# Tuning a minibinder against an HxlR-type helix-turn-helix protein

The starting design is a 94-residue minibinder whose third strand lies alongside a strand of its target, an HTH hxlR-type domain-containing protein from the Terrabacteria group. All structures and binding effects here come from prediction, not laboratory tests.

Target: MSDPICPGSIERLLEILEGKWTLLLLRHLFNGVKRFGELRRALHPISPKTLTDRLRLLEEREIVTRTVYSEVPLHVEYQLTERGRRLEPIFIAMGVWVQSDASDPKNEPVSKSLSS

Starting binder: GDEEIAREFRELLEEMKRKAKKSKHPERISLEAEIIRDKNGRIKKLIFRVKVGAWRTIFILRARPGSDLRKNFEQMKRLIRETVSEQIRELDAR

The predicted pose of the binder on its target:
């Protein structure tokens, strides 16, 4: 059984998660199926080119599936694959850490809360 | 009707497979087609899955009440033909 933080494991994960916007993009995709416009608005001010490039990388790495619905009007949806969903525990752990840090009494601006 | 569309959809798959066999890298191309029918045997969905090298996408046509199935199917065929041909050209240009 390998060490969960072994040499090279982070580097391999970065091959998928590399890029300025990738973590934020994946965060929104954990919430369900998204259209391009929804992702662009959620990640403002991401450029359309950057969003397209990041989605293409995730598609090529089999993290995201792109579906074209042939209807009028034509629309395109993105959703996580099963492989992509296996990244979710990592994101949950990051959220737990952030909430713990924000709730730490040591981070209050006043060492004694006289207004409480 | 639905049976003519189903026949044309299967013919489209074979047409695209013939293009894939002519590619410099046919082993890097995967094409799959699926027809999903409702309990009355009518077309519910057409699904076409494409992988060319690292590029992949799924084309879906949903037969919905009030929609023009034939019109949407003609659009689907055009999109698949244009996309597969373009992606094979890009694969072969490398």
């Amino acid at each position: 059984m390998s060490d969960p933080i072994c040499p090279g494991s982070i580097e391999r994960l970065l091959e998928i998660l590399e890029g300025k916007w990738t973590l934020l993009l994946l965060r929104h995709l954990f919430n369900g199926v998204k259209r391009f416009g929804e992702l662009r608005r959620a990640l403002h001010p991401i450029s359309p080119k950057t969003l397209t490039d990041r989605l293409r990388l995730l598609e090529e790495r089999e993290i995201v599936t792109r579906t074209v619905y042939s209807e009028v009007p034509l629309h395109v949806e993105y959703q996580l694959t099963e492989r992509g969903r296996r990244l979710e525990p990592i994101f949950i752990a990051m959220g737990v850490w952030v909430q713990s840090d924000a709730s730490d009494p040591k981070n209050e601006p006043v060492s004694k809360s006289l207004s409480s | 009707g639905d049976e003519e569309i189903a026949r044309e959809f299967r013919e489209l798959l074979e047409e695209m497979k013939r293009k894939a066999k002519k590619s410099k890298h046919p082993e890097r191309i995967s094409l799959e087609a699926e027809i999903i029918r409702d309990k009355n045997g009518r077309i519910k969905k057409l699904i076409f899955r494409v992988k060319v090298g690292a590029w992949r996408t799924i084309f879906i046509l949903r037969a919905r009440p009030g929609s023009d199935l034939r019109k949407n199917f003609e659009q689907m065929k055009r999109l698949i033909r244009e996309t597969v041909s373009e992606q094979i050209r890009e694969l072969d240009a490398r």

Binder I58 and I60 form backbone hydrogen bonds with target R66, V68 and S70. Near one end of this pairing, binder K51 and R56 make salt bridges with target E62. At the other, binder R62 pairs with target E71, and the binder's second helix meets the same loop. Each variant mutates the best binder so far, the incumbent.

## 1. Positions 60 and 75

The mutations are I to M at position 60 and Q to R at position 75. The isoleucine rests on target T67 and Y69, while the glutamine, in the second helix, hydrogen-bonds to the backbone of target E71.

Against the incumbent, predicted binding is about equivalent. Both replacements keep those contacts, which probably explains the tie, although binder K51 loses its salt bridge.

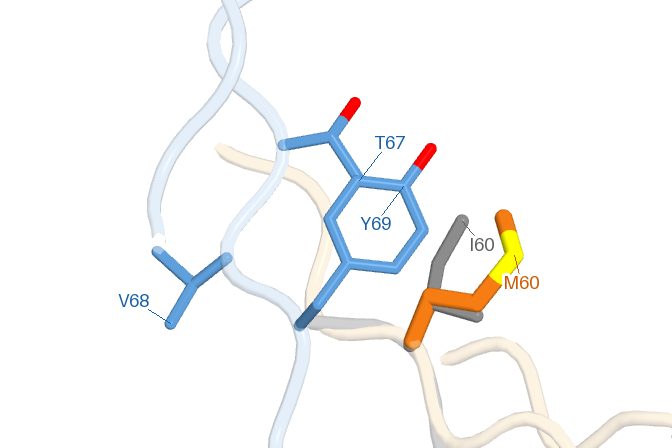
I to M at position 60 beside target T67, V68 and Y69, with the old side chain gray, the new one orange and target residues blue. In every panel, a dashed line is a polar contact in that particular model; the discussion ignores those that don't recur across predictions.

## 2. Positions 59 and 72

This variant changes F to Y at position 59 and N to L at position 72. The strand's phenylalanine covers target V68; the helix's asparagine only grazes the target's S70–V72 loop.

Bearing both, the binder is predicted to bind about as strongly. Tyrosine still covers target V68. Leucine leans on target E71 and makes a backbone hydrogen bond to S70, but binder M76 loses contact with that serine, so gains and losses may cancel.

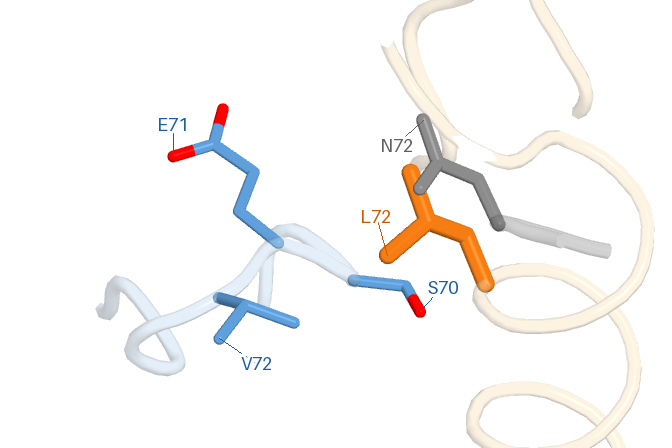
N to L at position 72, near target S70, E71 and V72.

## 3. Position 72

The same lightly engaged asparagine changes alone, N to D at position 72.

Computed affinity is similar to the incumbent's. Aspartate touches target E71 and hydrogen-bonds to the backbone of V72, while binder K51 loses its salt bridge. Placing an acid beside a glutamate may offset the new bond.

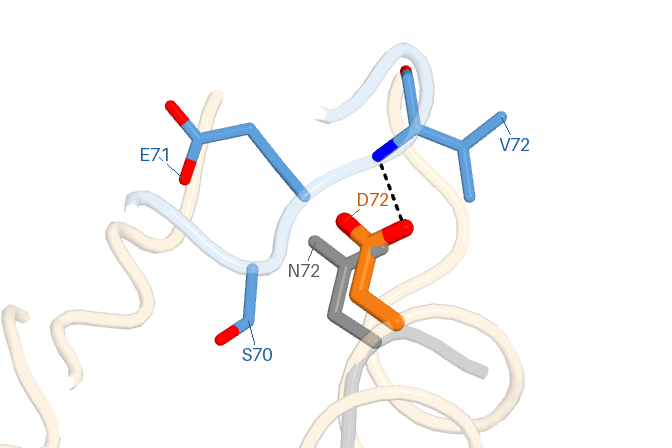
N to D at position 72, near target S70, E71 and V72.

## 4. Positions 56 and 79

Here we have R to K at position 56 and L to R at position 79. The strand's arginine lies against target E62 in a salt bridge; the helix's leucine is only just within reach of target S70 and L74.

The modelled hold on the target is weaker. Lysine gives up target E62 and merely brushes R66. The new arginine reaches target L74, but binder Q75 loses its bond to target E71. Lysine's shorter reach is a plausible cause, though neither mutation is isolated.

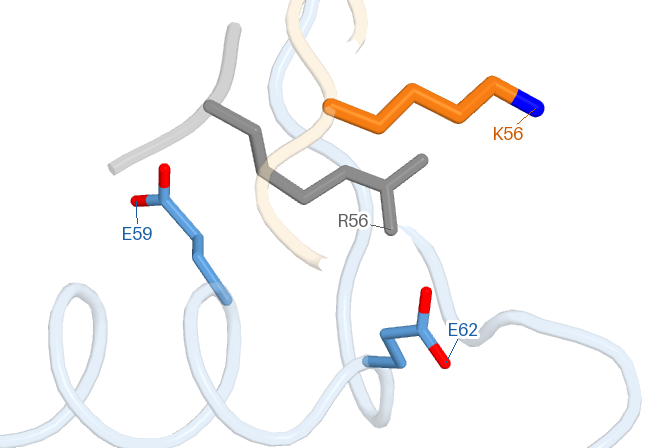
R to K at position 56, with target E59 and E62.

## 5. Position 57

Next is T to I at position 57, in the pairing strand. The threonine hydrogen-bonds to both the backbone and side chain of target R66.

Predicted binding is stronger, and this becomes the incumbent. Isoleucine nestles against target R66 and V68, probably extending the nonpolar contact while keeping the beta-branching that suits strands. Binder W55 and N72 gain contact with target E59 and S70, respectively, while binder A54 leaves target E60 and binder I58 leaves T65.

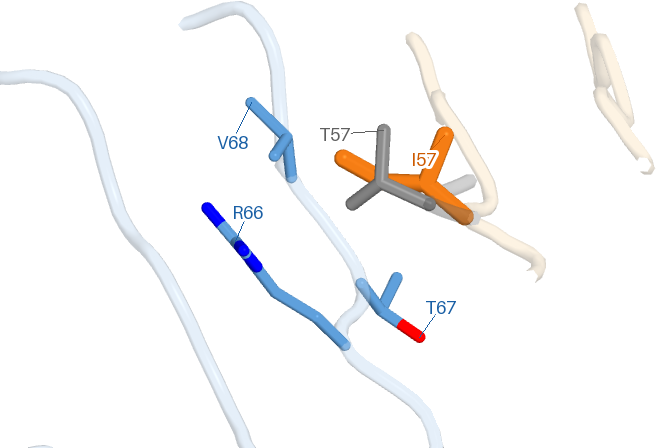
T to I at position 57, alongside target R66, T67 and V68.

## 6. Position 62

The mutation is R to F at position 62. This strand arginine lies on target Y69 and forms a salt bridge with E71.

The binder is now predicted to bind far less strongly. Phenylalanine keeps the contact with target Y69 but cannot pair with a carboxylate, suggesting that the charge matters. Binder Q75 also loses a hydrogen bond to target S70, and new contacts from binder N72 and L79 do not compensate.

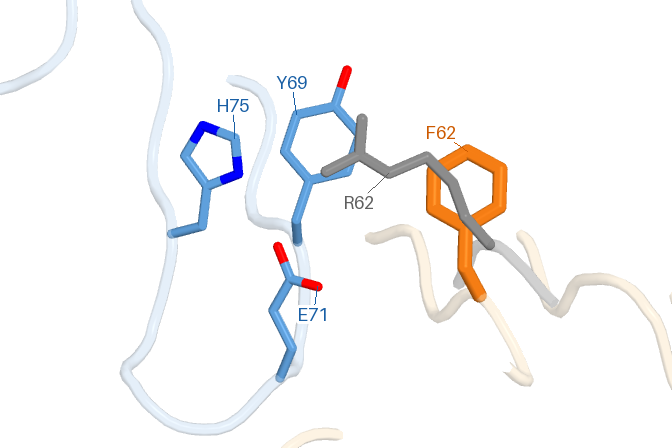
R to F at position 62, with target Y69, E71 and H75.

## 7. Positions 57 and 58

Two strand neighbours change: I to Q at position 57 and I to L at position 58. The first touches target R66 and V68; the second sits on target T67 and bonds to the backbone of R66 and V68.

Computed affinity is lower. Glutamine hydrogen-bonds to target R66 and still touches V68, and leucine preserves its predecessor's contacts, but binder W55 loses target E59 and E60. Removing two beta-branched residues may loosen the strand, though the blame cannot be divided.

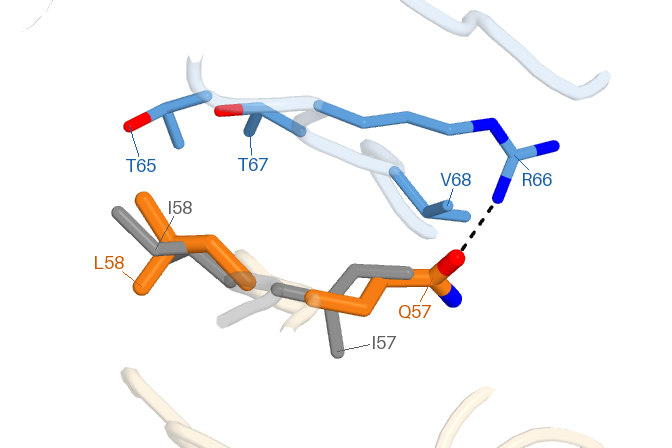
I to Q at position 57 and I to L at position 58, opposite target T65, R66, T67 and V68.

## 8. Position 55

This variant puts W to R at position 55, at the strand's start. The tryptophan lies against target E59 and E60, hydrogen-bonding to E59.

The predicted hold is stronger, so the mutation is carried forward. Arginine forms salt bridges with both glutamates, likely a better match for this acidic patch of helix. Binder R56 gains a backbone hydrogen bond with target R66, and binder R94 a salt bridge with target E60, although binder I57 slips off target V68.

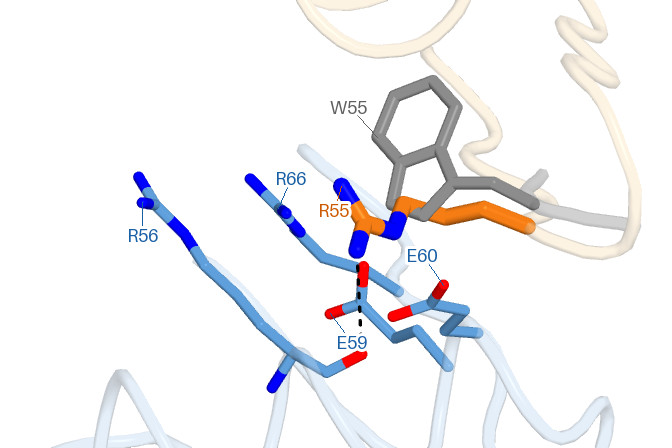
W to R at position 55, among target R56, E59, E60 and R66.

## 9. Position 57

Now comes I to F at position 57, where isoleucine leans on target R66.

Modelled binding is weaker than the incumbent's. The ring scarcely meets target E59 and R66. Binder K51 regains target E62, but binder R55 loses its E60 salt bridge and nears the target's positive R56, and binder R56 loses its backbone bond. The bulky ring probably disturbs this end of the pairing.

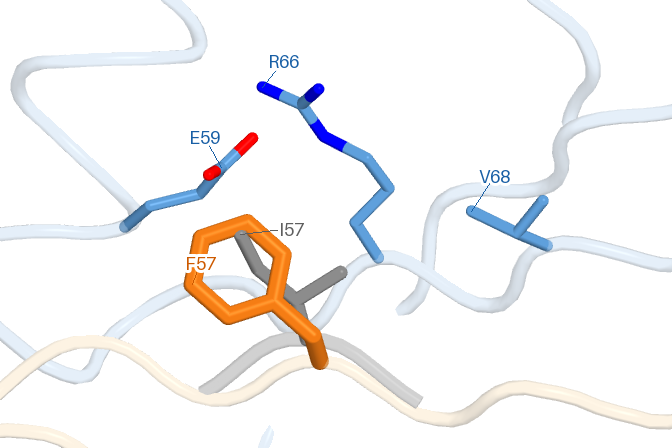
I to F at position 57, near target E59, R66 and V68.

## 10. Position 59

The change is F to R at position 59, replacing the ring that covers target V68.

This binder is predicted to bind far less strongly. The complex has no reliable placement, so new contacts cannot be read from it. Since tyrosine is tolerated here, a reasonable inference is that the valine favors a largely nonpolar partner over a charged one.

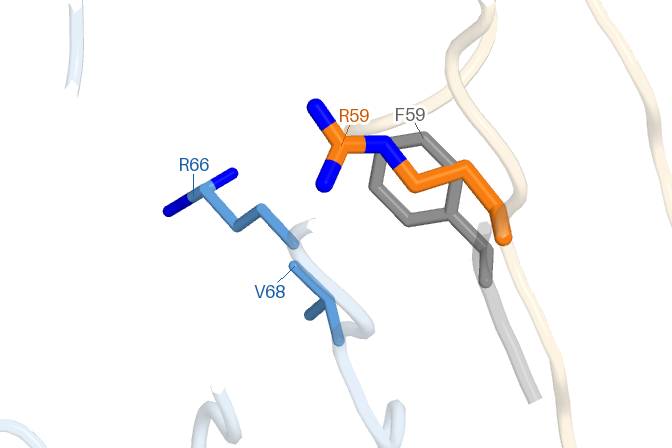
F to R at position 59, with target R66 and V68.

## 11. Position 21

The mutation is K to R at position 21, in the first helix, where lysine has no consistent contact with the target.

Expected affinity is similar. Arginine finds no partner either, as one would expect of a conservative swap away from the interface. Binder R55 shifts close to target R56 without apparent cost.

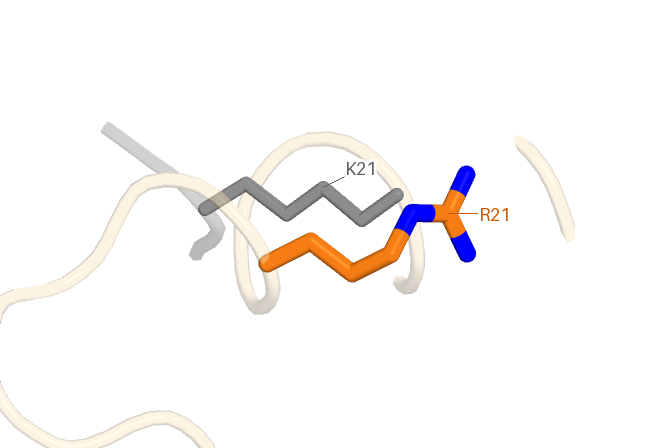
K to R at position 21, with no target residue close enough to draw.

## 12. Positions 55 and 64

This variant makes R to K at position 55 and R to K at position 64. The first arginine forms salt bridges with target E59 and E60; the second, in a loop, forms one with target E71.

The computed hold is essentially unchanged. Binder K64 keeps its salt bridge, while K55 touches both target glutamates without forming one. Retaining positive charge near the acids may be enough.

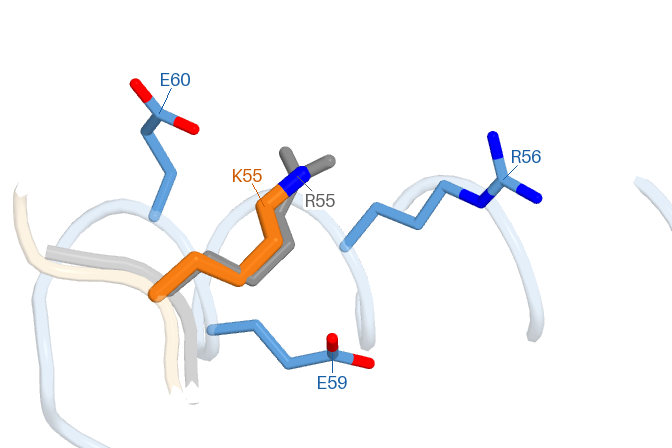
R to K at position 55, beside target R56, E59 and E60.

## 13. Position 75

Next is Q to M at position 75. The glutamine hydrogen-bonds to target S70 and the backbone of E71.

Predicted binding is about equivalent. Methionine lies against the same two residues, so close packing seems able to stand in for those hydrogen bonds.

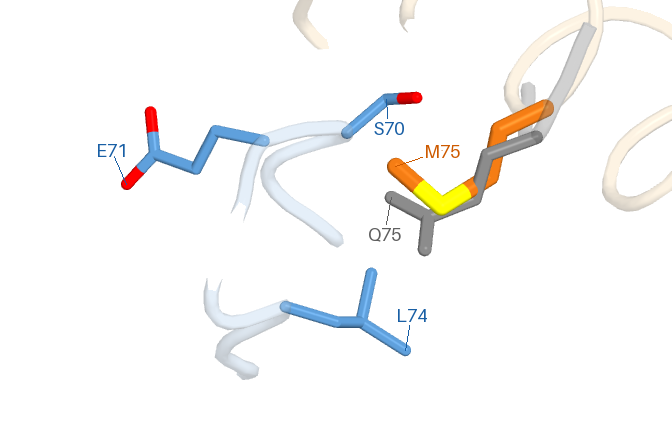
Q to M at position 75, near target S70, E71 and L74.

## 14. Positions 56 and 57

The mutations are R to H at position 56 and I to Y at position 57. The arginine has a salt bridge to target E62 and a backbone bond to R66, which the isoleucine also touches.

With these, the binder is predicted to bind less strongly. Histidine loses both bonds. Tyrosine still meets target R66, but binder R55 loses its salt bridge to target E59, and restored contacts from binder K51 and A54 do not make up the difference. Lost charge and added bulk could both contribute.

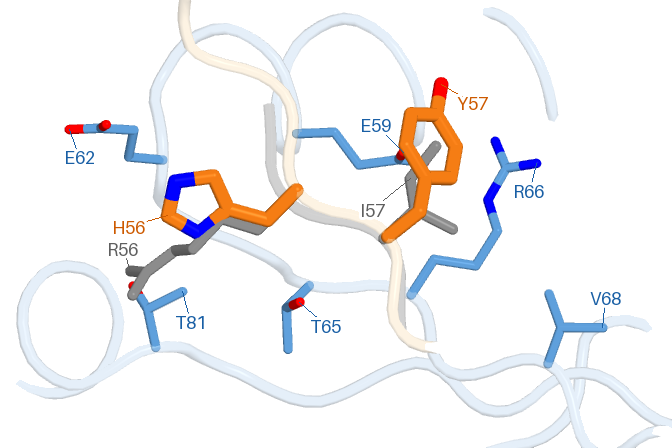
R to H at position 56 and I to Y at position 57, with target residues including E59, E62 and R66.

## 15. Positions 57 and 64

This variant combines I to T at position 57 with R to K at position 64. The isoleucine touches target R66, and the arginine pairs with target E71.

Computed affinity is higher, and both mutations enter the incumbent. Each replacement keeps its contact, and binder R55 now rests against target R56. These contacts do not clearly explain the gain, and neither mutation can take sole credit. Since isoleucine beats threonine in variant 5, the preference may depend on neighbours such as position 55.

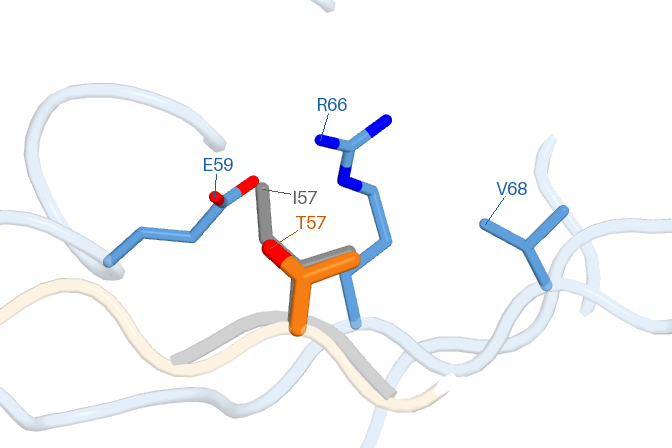
I to T at position 57, near target E59, R66 and V68.

## 16. Position 71

The change is K to R at position 71, in the second helix, where lysine only skims target V72.

The modelled hold stays about the same. Arginine is just as peripheral, which likely explains why.

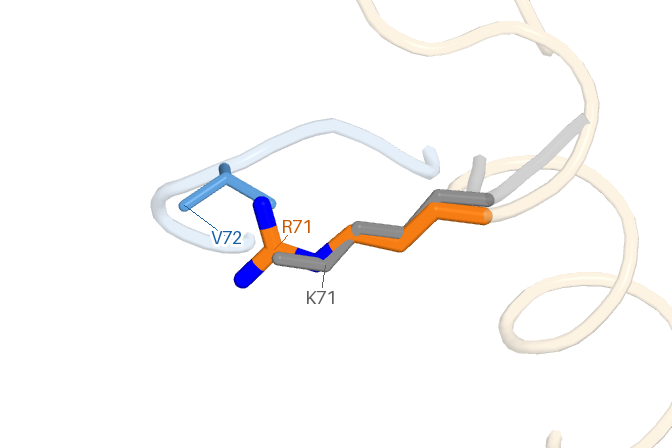
K to R at position 71, beside target V72.

## 17. Position 57

Here it is T to Y at position 57, where threonine sits against target R66.

Predicted binding is far weaker. Tyrosine keeps that contact and binder K51 regains target E62, but binder R55 loses both its salt bridge to target E59 and its contact with target R56. As with the other aromatics here, bulk seems to dislodge the neighbouring arginine.

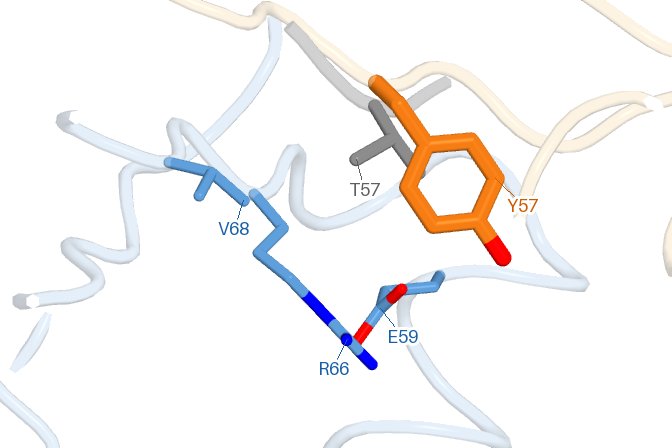
T to Y at position 57, near target E59, R66 and V68.

## 18. Position 72

The mutation is N to Y at position 72. The asparagine now rests on target S70, with a backbone hydrogen bond to it.

The binder is predicted to bind less strongly. Tyrosine keeps the bond and spreads over target E71 and V72, but binder Q75 loses its bond to target E71 and binder R55 leaves target R56. Leucine and aspartate are tolerated in an earlier background, so the ring may simply be too large.

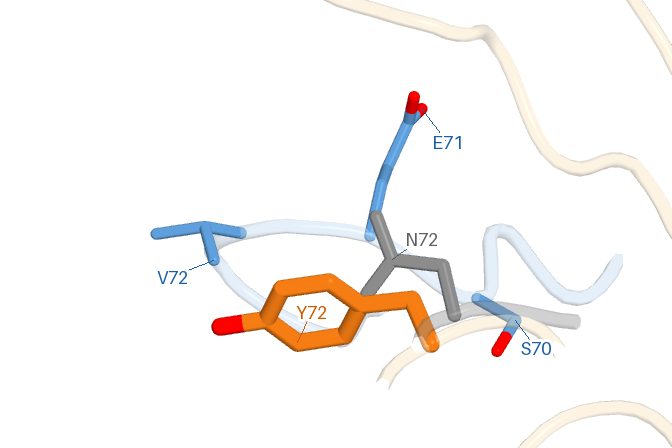
N to Y at position 72, against target S70, E71 and V72.

## What the predictions favor

The best design is variant 15, predicted to bind far more strongly than the start, with a confidently modelled interface. With position 57 back at threonine, its net mutations are W to R at position 55 and R to K at position 64.

Final binder: GDEEIAREFRELLEEMKRKAKKSKHPERISLEAEIIRDKNGRIKKLIFRVKVGARRTIFILRAKPGSDLRKNFEQMKRLIRETVSEQIRELDAR

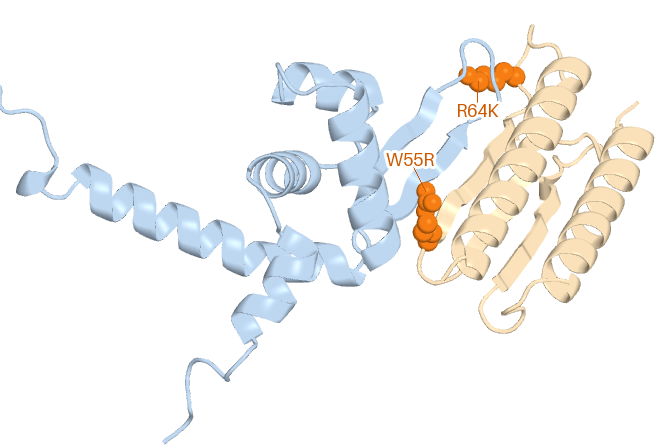
The final complex, with the target pale blue, the binder pale orange and side chains that differ from the start as orange spheres.

The predictions favor a strand that pairs with target R66 through S70 using the backbone of binder positions 56, 58 and 60. Nonpolar side chains at 58 and 60 cover target T65, T67 and Y69, and an aromatic at 59 covers V68. Position 57 does best with beta-branched threonine or isoleucine.

Positive charge is favored at both ends: binder 55 faces target E59 and E60, while binder R62 and K64 face target E71. Arginine also looks worth keeping at binder 56, though it is only changed alongside other mutations. The second helix meets the target's S70 loop through positions 72, 75 and 76, with some freedom at the first two.

The predictions argue against aromatics at binder 57, arginine at 59, phenylalanine in place of R62, and tyrosine at 72.